Biochemist: Which surface does this minibinder cover? The target is a putative iron-only hydrogenase system regulator from Bacillota, possibly just one domain of it.

The target sequence is MKNVAIMAIIVENRDSVEKINSILHEYREFIIGRMGLPYNEKNISIISIILDAPKDKIDELSAKIGEIQHVKSNTLY

The starting binder is QVEFEEEEFDNVWVEFFDENGEEVFVVYDEDDEDYEEVQSYRLALADVVFSGESLEEALEIYREFKEFVLERNQ

The predicted pose of the binder on its target:
């Protein structure tokens, strides 16, 4: 069963941004909206993505993001 | 000059589907007149999500944001 969810991600390291983008690409079919994928000099990126996906896919994505150093995230279902 | 000429700007990407199912993709740089308002929506949405408030509240902010973007980029 598909769910609409929103995940917010704070990325504190530029190298982690590349990992985040790679993971999000893998799940792109479930992403119905996103904002805040900047490259910036301040080394902090705030990314919000809107998901329409089975809960197990949302949980998979959340777990992969949570494994990344210097990243904070939370998801609302 | 060997210095980094492709230095990244503080750009914000917004991507979603409009009421017709068409992809909307907008990039705002710091010189854009809407940059600060877009950043305000972005930060407000993230704040609601991280505070653990309701999905309904977060979706309302997102809806307002999409309306703002669509209205300003017509």
């Amino acid at each position: 069963m598909k769910n609409v969810a929103i995940m917010a991600i704070i990325v504190e390291n530029r190298d982690s941004v590349e990992k985040i983008n790679s993971i999000l690409h893998e799940y792109r079919e479930f992403i119905i909206g996103r904002m805040g994928l900047p490259y910036n000099e301040k080394n902090i990126s705030i990314i919000s993505i809107i998901l329409d996906a089975p809960k197990d896919k949302i949980d998979e994505l959340s777990a992969k993001i949570g494994e990344i150093q210097h990243v904070k995230s939370n998801t609302l279902y | 000059q060997v210095e980094f000429e492709e230095e990244e700007f503080d750009n914000v990407w917004v991507e979603f589907f409009d009421e017709n199912g068409e992809e909307v993709f907008v990039v705002y740089d710091e010189d854009d007149e809407d940059y600060e308002e877009v950043q305000s929506y972005r930060l407000a949405l993230a704040d609601v999500v991280f505070s653990g408030e309701s999905l309904e509240e977060a979706l309302e902010i997102y809806r307002e944001f999409k309306e703002f973007v669509l209205e300003r980029n017509q």

Structural biologist: It covers a largely hydrophobic face of the target's strands, including Ile6, Ala8, Met35, Ile50 and Leu76. A binder strand also pairs with the target's backbone at Arg34 and Gly36. All structures and outcomes here are computed from models of the complex, not measured.

Biochemist: What happens when the binder takes Glu8Phe and Phe16His?

Structural biologist: Glu8, in helix 1, has no lasting target contact, and Phe16, in the strand, grazes target Ile32 and Gly33. The mutant is predicted to destabilize the complex severely. No reliable pose emerges, so contacts cannot explain why.

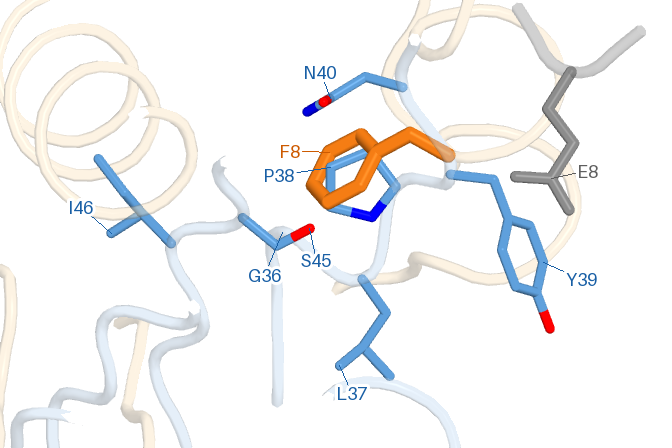
Glu8Phe overlaid on the starting pose near target Pro38 and Asn40, with the old side chain gray, the new one orange and target residues blue. Throughout, dashed lines are the polar contacts of just the one model drawn; the text goes by what most predictions agree on, which may be fewer bonds.

Biochemist: How about Glu15Val with Tyr62Lys?

Structural biologist: Glu15 makes a backbone hydrogen bond and a salt bridge with target Arg34, while Tyr62, in helix 3, rests on target Met35 and Ile50. The modelled interface deteriorates sharply, leaving no dependable pose. Losing an ion pair or putting charge against hydrophobic residues could each contribute.

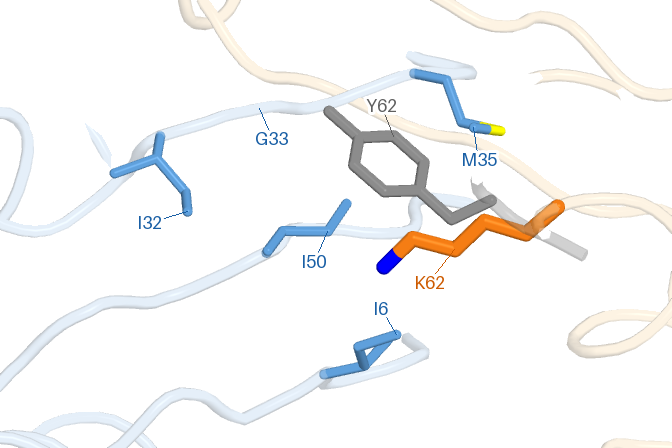
Tyr62Lys overlaid on the starting pose near target Met35 and Ile50.

Biochemist: And Glu15Lys with Phe50Ile?

Structural biologist: Glu15 is that partner of target Arg34, and Phe50, in helix 2, lies across target Ala8 to Ile10 and Lys72 to Asn74. This is expected to be a far weaker binder. Its placement is uncertain, but lysine might repel the arginine, and beta-branched isoleucine might suit the helix poorly.

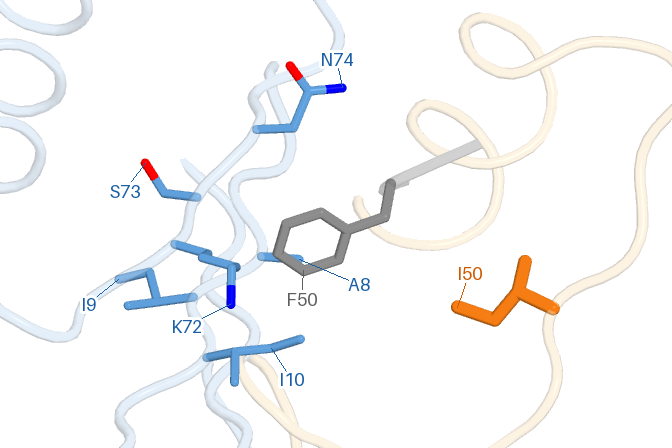
Phe50Ile overlaid on the starting pose near target Ala8, Ile10 and Asn74.

Biochemist: What about Glu53Leu and Tyr62Phe?

Structural biologist: Glu53, in a loop, brushes target Leu76, and Tyr62 covers target Met35 and Ile50. By the score, the mutant is greatly inferior. Without a trustworthy pose, I cannot separate the lost hydroxyl from the added leucine.

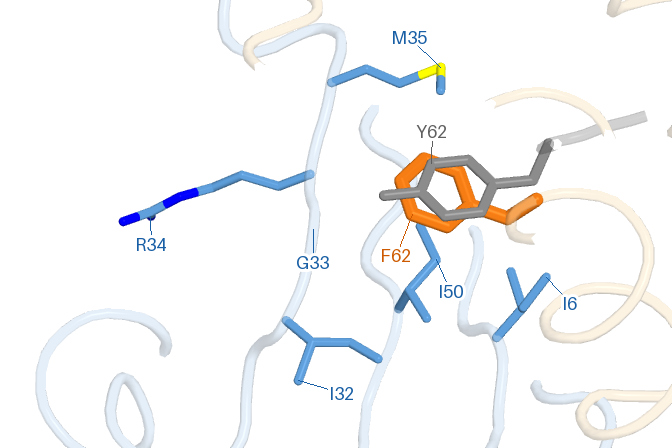
Tyr62Phe overlaid on the starting pose near target Met35 and Ile50.

Biochemist: Suppose helix 1 takes Glu8Leu and Phe9Leu.

Structural biologist: Glu8 has no stable partner on the target, and Phe9 only skims target Asn40. The pair is predicted to destabilize the complex greatly. The model settles on no clear pose, and the slight original contacts offer no explanation.

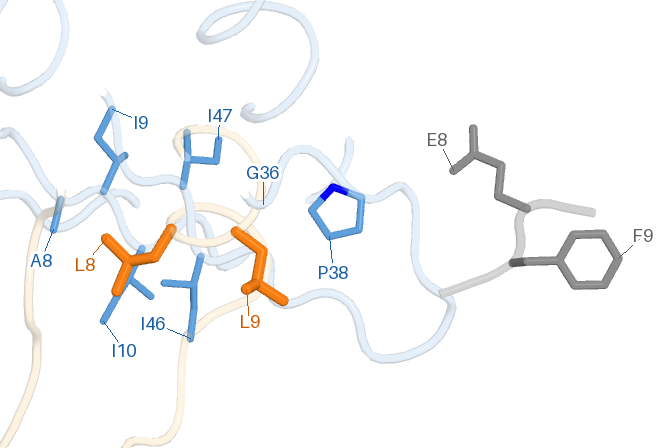
Glu8Leu and Phe9Leu overlaid on the starting pose near target Pro38, Ile46 and Ile47.

Biochemist: What do Glu8Val and Ala58Val do?

Structural biologist: Glu8 is free of steady contacts, while Ala58, in helix 3, lightly touches target Ile6 and Leu76. A much weaker binder is expected, again without a credible pose. Every hydrophobic replacement of Glu8 has fared badly, so it may support the binder's helix or solubility, but none comes alone.

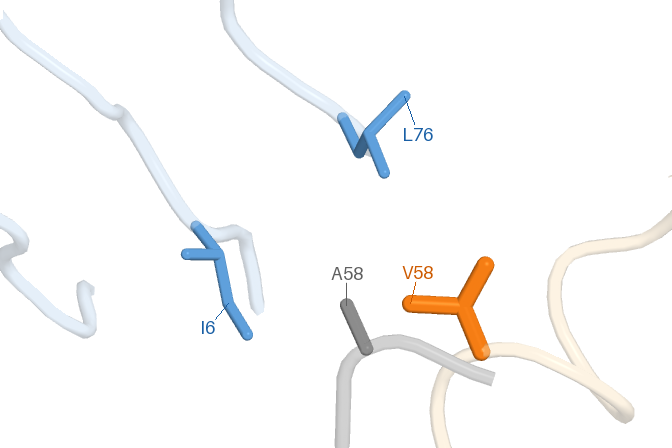
Ala58Val overlaid on the starting pose near target Ile6 and Leu76.

Biochemist: Where do Phe4Ile and Phe50Leu take us?

Structural biologist: Phe4, in the N-terminal loop, makes no persistent contact, and Phe50 spans the target patch around Ile10 and Asn74. The modelled interface improves, and this mutant becomes the current lead.

The pose shifts. Ile4 nestles against target Val17, Asn21 and Ile47, its backbone hydrogen-bonding to Asn21, and Leu50 meets target Ile10, Tyr39 and Ile46. Binder Phe9 gains target Val11, Arg14 and Ser45, while binder Phe17 and Arg42 lose some packing. Extending the interface onto the target's helix probably helps, though neither mutation can take sole credit.

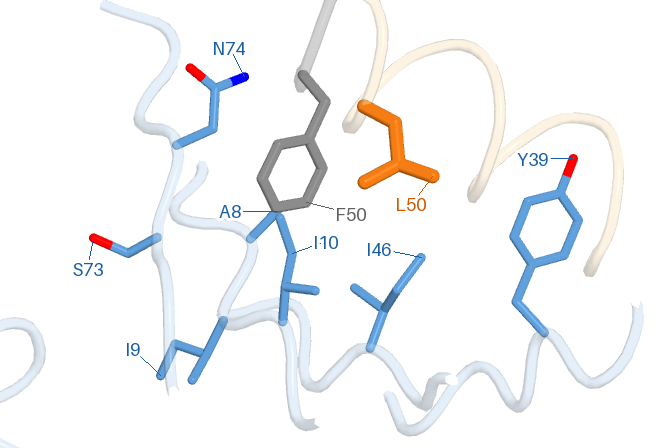
Phe50Leu with target Ile10, Tyr39 and Ile46.

Biochemist: On that lead, what do Gln39His and Leu59Gln do?

Structural biologist: Gln39, in helix 2, has no regular target partner, and Leu59, in helix 3, sits against target Val4 and Ile6. The result is far inferior by the score. His39 reaches target Leu37, but Gln59 hardly touches the hydrophobic pair. Binder Phe9 also loses its hydrogen bond to target Ser45, and binder Arg42 moves from target Pro38 to Met35. That rearrangement may matter more than either local change.

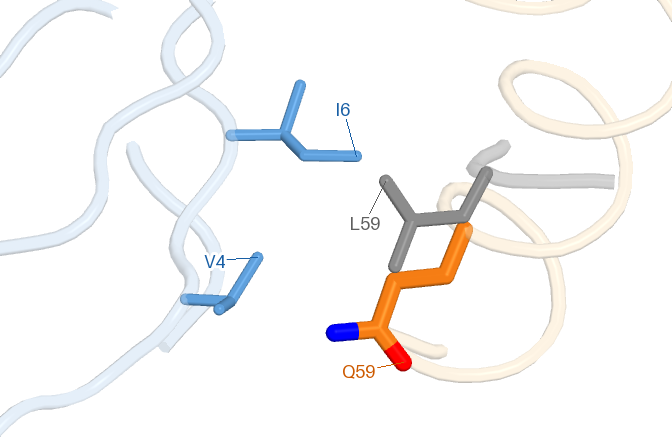
Leu59Gln with target Val4 and Ile6.

Biochemist: How do Phe9Asn and Leu50Tyr compare?

Structural biologist: In the current lead, Phe9 contacts target Val11, Arg14, Val17 and Ser45, and Leu50 contacts target Ile10, Tyr39 and Ile46. This mutant is expected to be a weaker binder. Asn9 merely brushes the target's Pro38 to Asn40, and Tyr50 lies against target Ile10, Lys72 and Ser73. The pose shifts, restoring some starting contacts but breaking binder Asp10's salt bridge to target Arg14. A small polar residue probably cannot replace Phe9's broad ring.

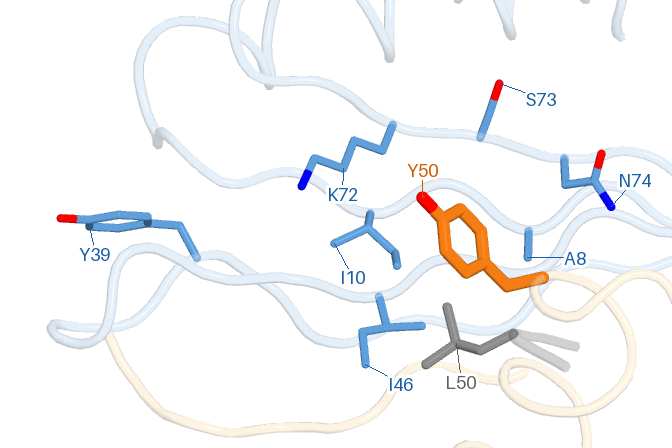
Leu50Tyr with target Ile10, Lys72 and Ser73.

Biochemist: What if Arg42Ala accompanies Leu59Gln?

Structural biologist: Arg42, in helix 2, packs and hydrogen-bonds at target Pro38 and forms a salt bridge with target Glu41. Leu59 covers target Val4 and Ile6. Together the mutations are predicted to stabilize the complex, and both carry forward into a new lead.

Ala42 touches target Leu37, as binder Val12 and Leu43 now do, and binder Leu45 moves onto target Ile6. Gln59 again makes only slight contact. Removing the long arginine plausibly lets hydrophobic groups close around Leu37. Gln59 is evidently tolerable here, though that does not show it helps.

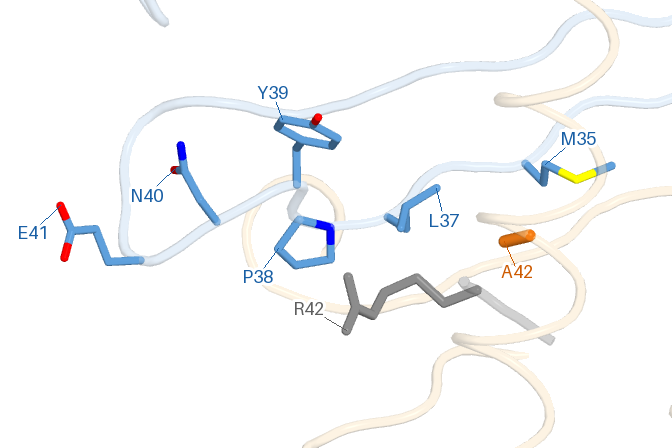
Arg42Ala with target Leu37, Pro38 and Glu41.

Biochemist: What comes of Glu15Phe and Leu55His?

Structural biologist: Glu15 still pairs with target Arg34, while Leu55, in helix 3, lies on target Ile6, Leu76 and Tyr77. Relative to the current lead, the modelled interface deteriorates. Phe15 keeps the backbone bond but cannot form the salt bridge. His55 hydrogen-bonds to target Val4's backbone but leaves Ile6, and binder Ile4 loses packing too. The new bond apparently does not repay those losses.

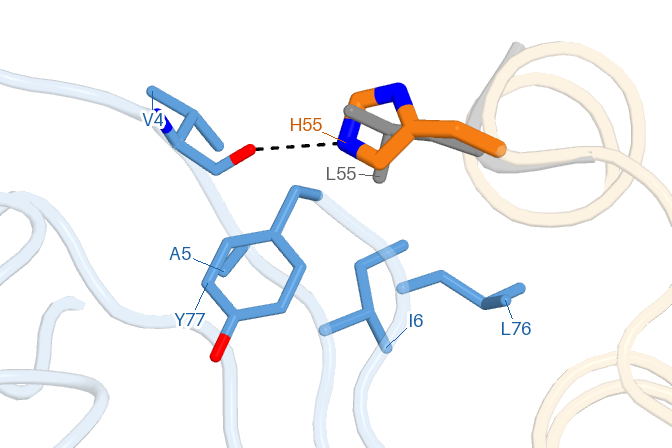
Leu55His with target Val4, Ile6, Leu76 and Tyr77.

Biochemist: And Phe9Gln with Trp13Phe?

Structural biologist: Phe9 fills the area around target Val11, Arg14 and Val17. Trp13, in the strand, covers target Arg34 to Gly36 and Ile47. The mutant is inferior by the score. Gln9 only grazes target Pro38, and Phe13 keeps the backbone bond to Gly36 but misses Ile47. Binder Ile4 also loses contacts with the target's helix, suggesting that these large rings help seat the binder's N-terminal region.

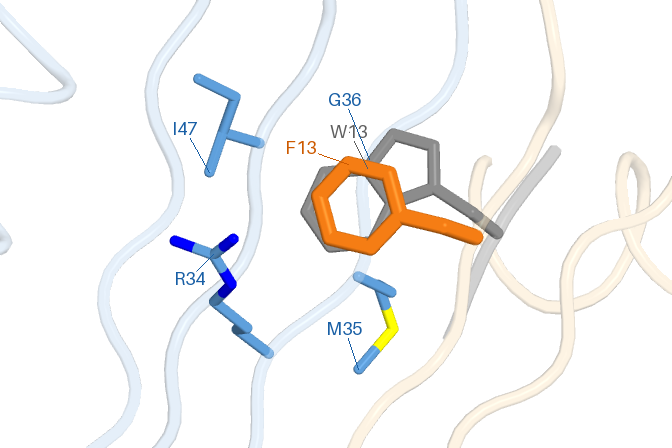
Trp13Phe with target Arg34, Met35, Gly36 and Ile47.

Biochemist: What is predicted for Leu43Pro and Leu55Asn?

Structural biologist: Leu43, in helix 2, touches target Leu37 and Tyr39, and Leu55 touches target Ile6, Leu76 and Tyr77. These mutations are predicted to destabilize the complex substantially. Pro43 retains only Leu37, and Asn55 trades packing on Ile6 and Leu76 for hydrogen bonds to the target's backbone. Proline may strain the helix, while asparagine, like histidine, seems a poor cover for this hydrophobic patch.

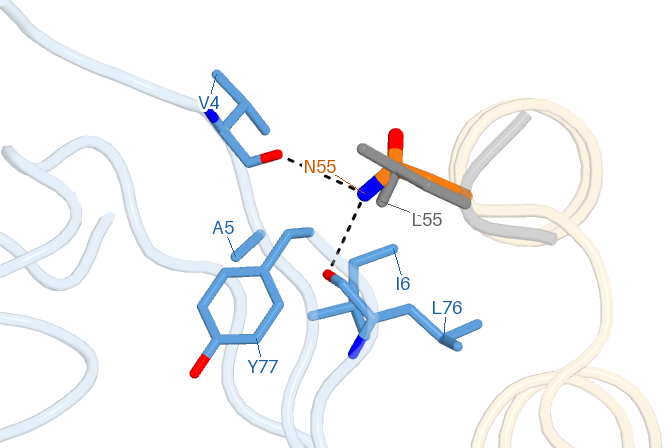
Leu55Asn with target Val4, Ile6, Leu76 and Tyr77.

Biochemist: How does Ile4Gln with Ala42Pro fare?

Structural biologist: Ile4 sits against target Val17, Asn21 and Ile47, and Ala42 against target Leu37. We expect a weaker binder. Gln4 holds no lasting contact, whereas Pro42 keeps Leu37 and adds target Met35. Losing the aliphatic anchor is the likelier cause, although proline could also disturb helix 2.

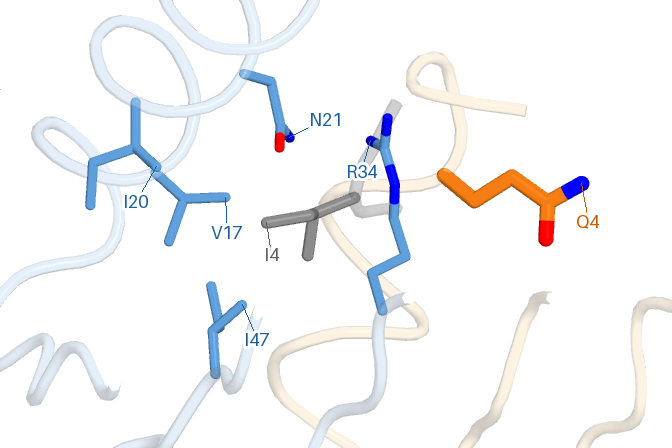
Ile4Gln with target Val17, Asn21 and Ile47.

Biochemist: Consider Leu45Ala and Val49Ala in helix 2.

Structural biologist: Leu45 contacts target Ile6 and Met35. Val49 covers target Ile6 to Ala8 and Leu76, and its backbone hydrogen-bonds to target Asn74. Here the modelled interface deteriorates. Ala45 keeps only Met35, and Ala49 only Ile6 and the hydrogen bond. The methyl groups are probably too short to cover this face.

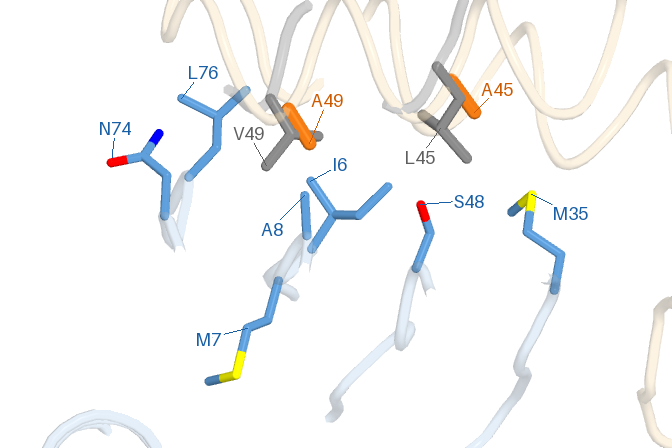
Leu45Ala and Val49Ala with target Ile6, Ala8, Met35 and Leu76.

Biochemist: What about Asp10Gly and Val48Ala?

Structural biologist: Asp10, in helix 1, forms a salt bridge with target Arg14, and Val48, in helix 2, skims target Leu76. By the score, the mutant is about level with the current lead, which stays. Gly10 loses the bridge and just brushes target Pro38, while Ala48 still skims Leu76. That ion pair seems dispensable, perhaps because binder Glu6 also pairs with Arg14 in the lead.

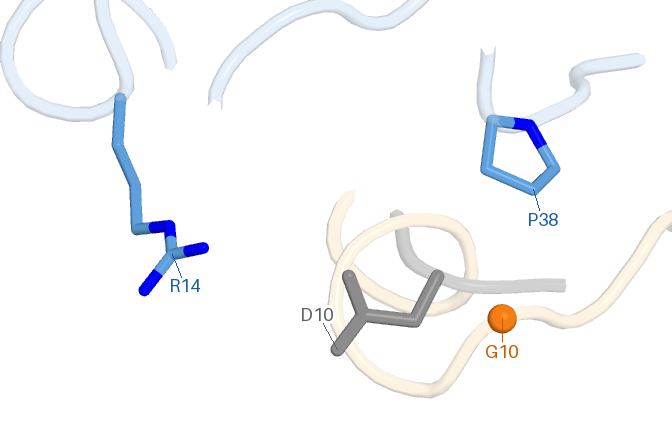
Asp10Gly with target Arg14 and Pro38.

Biochemist: And Glu15Asp with Leu50Phe?

Structural biologist: Glu15 binds target Arg34 through backbone and charge, and Leu50 now rests on target Ala8 and Ile10. Predicted binding is essentially unchanged, so neither mutation is kept. Asp15 preserves both interactions. Phe50 also reaches target Ile9 and Lys72 to Asn74, while binder Ile4 and Phe9 lose some packing. Gains and losses may cancel, and position 50 appears to accept either hydrophobic residue.

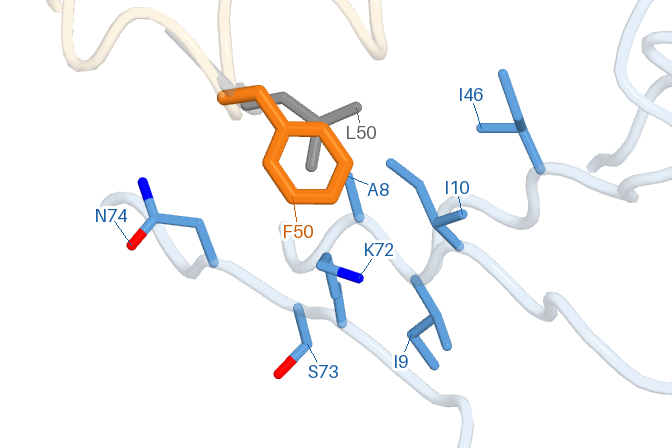
Leu50Phe with target Ala8, Ile10, Lys72 and Asn74.

Biochemist: Which design is best overall?

Structural biologist: The one carrying Phe4Ile, Arg42Ala, Phe50Leu and Leu59Gln. It is expected to be a far stronger binder than the start, and its interface is modelled with confidence.

Its sequence is QVEIEEEEFDNVWVEFFDENGEEVFVVYDEDDEDYEEVQSYALALADVVLSGESLEEAQEIYREFKEFVLERNQ

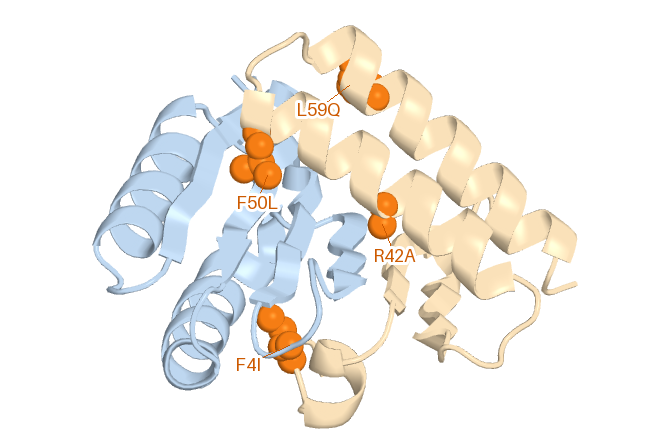
The final complex, with the target pale blue, the binder pale orange and side chains that differ from the start as orange spheres.

Biochemist: So what does this target want from a binder?

Structural biologist: The predictions favor broad hydrophobic coverage beside a paired strand. On the binder, Leu45, Val49, Leu55 and Tyr62 cover the target's face around Ile6, Met35 and Leu76, with leucine or phenylalanine at 50 over Ile10. An aliphatic residue at 4 and an aromatic at 9 reach the target's helix around Val17. Trp13 and an acidic residue at 15 hold the strand along target Arg34 to Gly36, and a small residue at 42 makes room for target Leu37.

They disfavor polar residues at binder positions 4, 9 and 55, trimming 45 and 49 together, proline in helix 2, and losing the acid at 8 or 15. Since every mutation comes paired with another, each of these preferences remains an inference.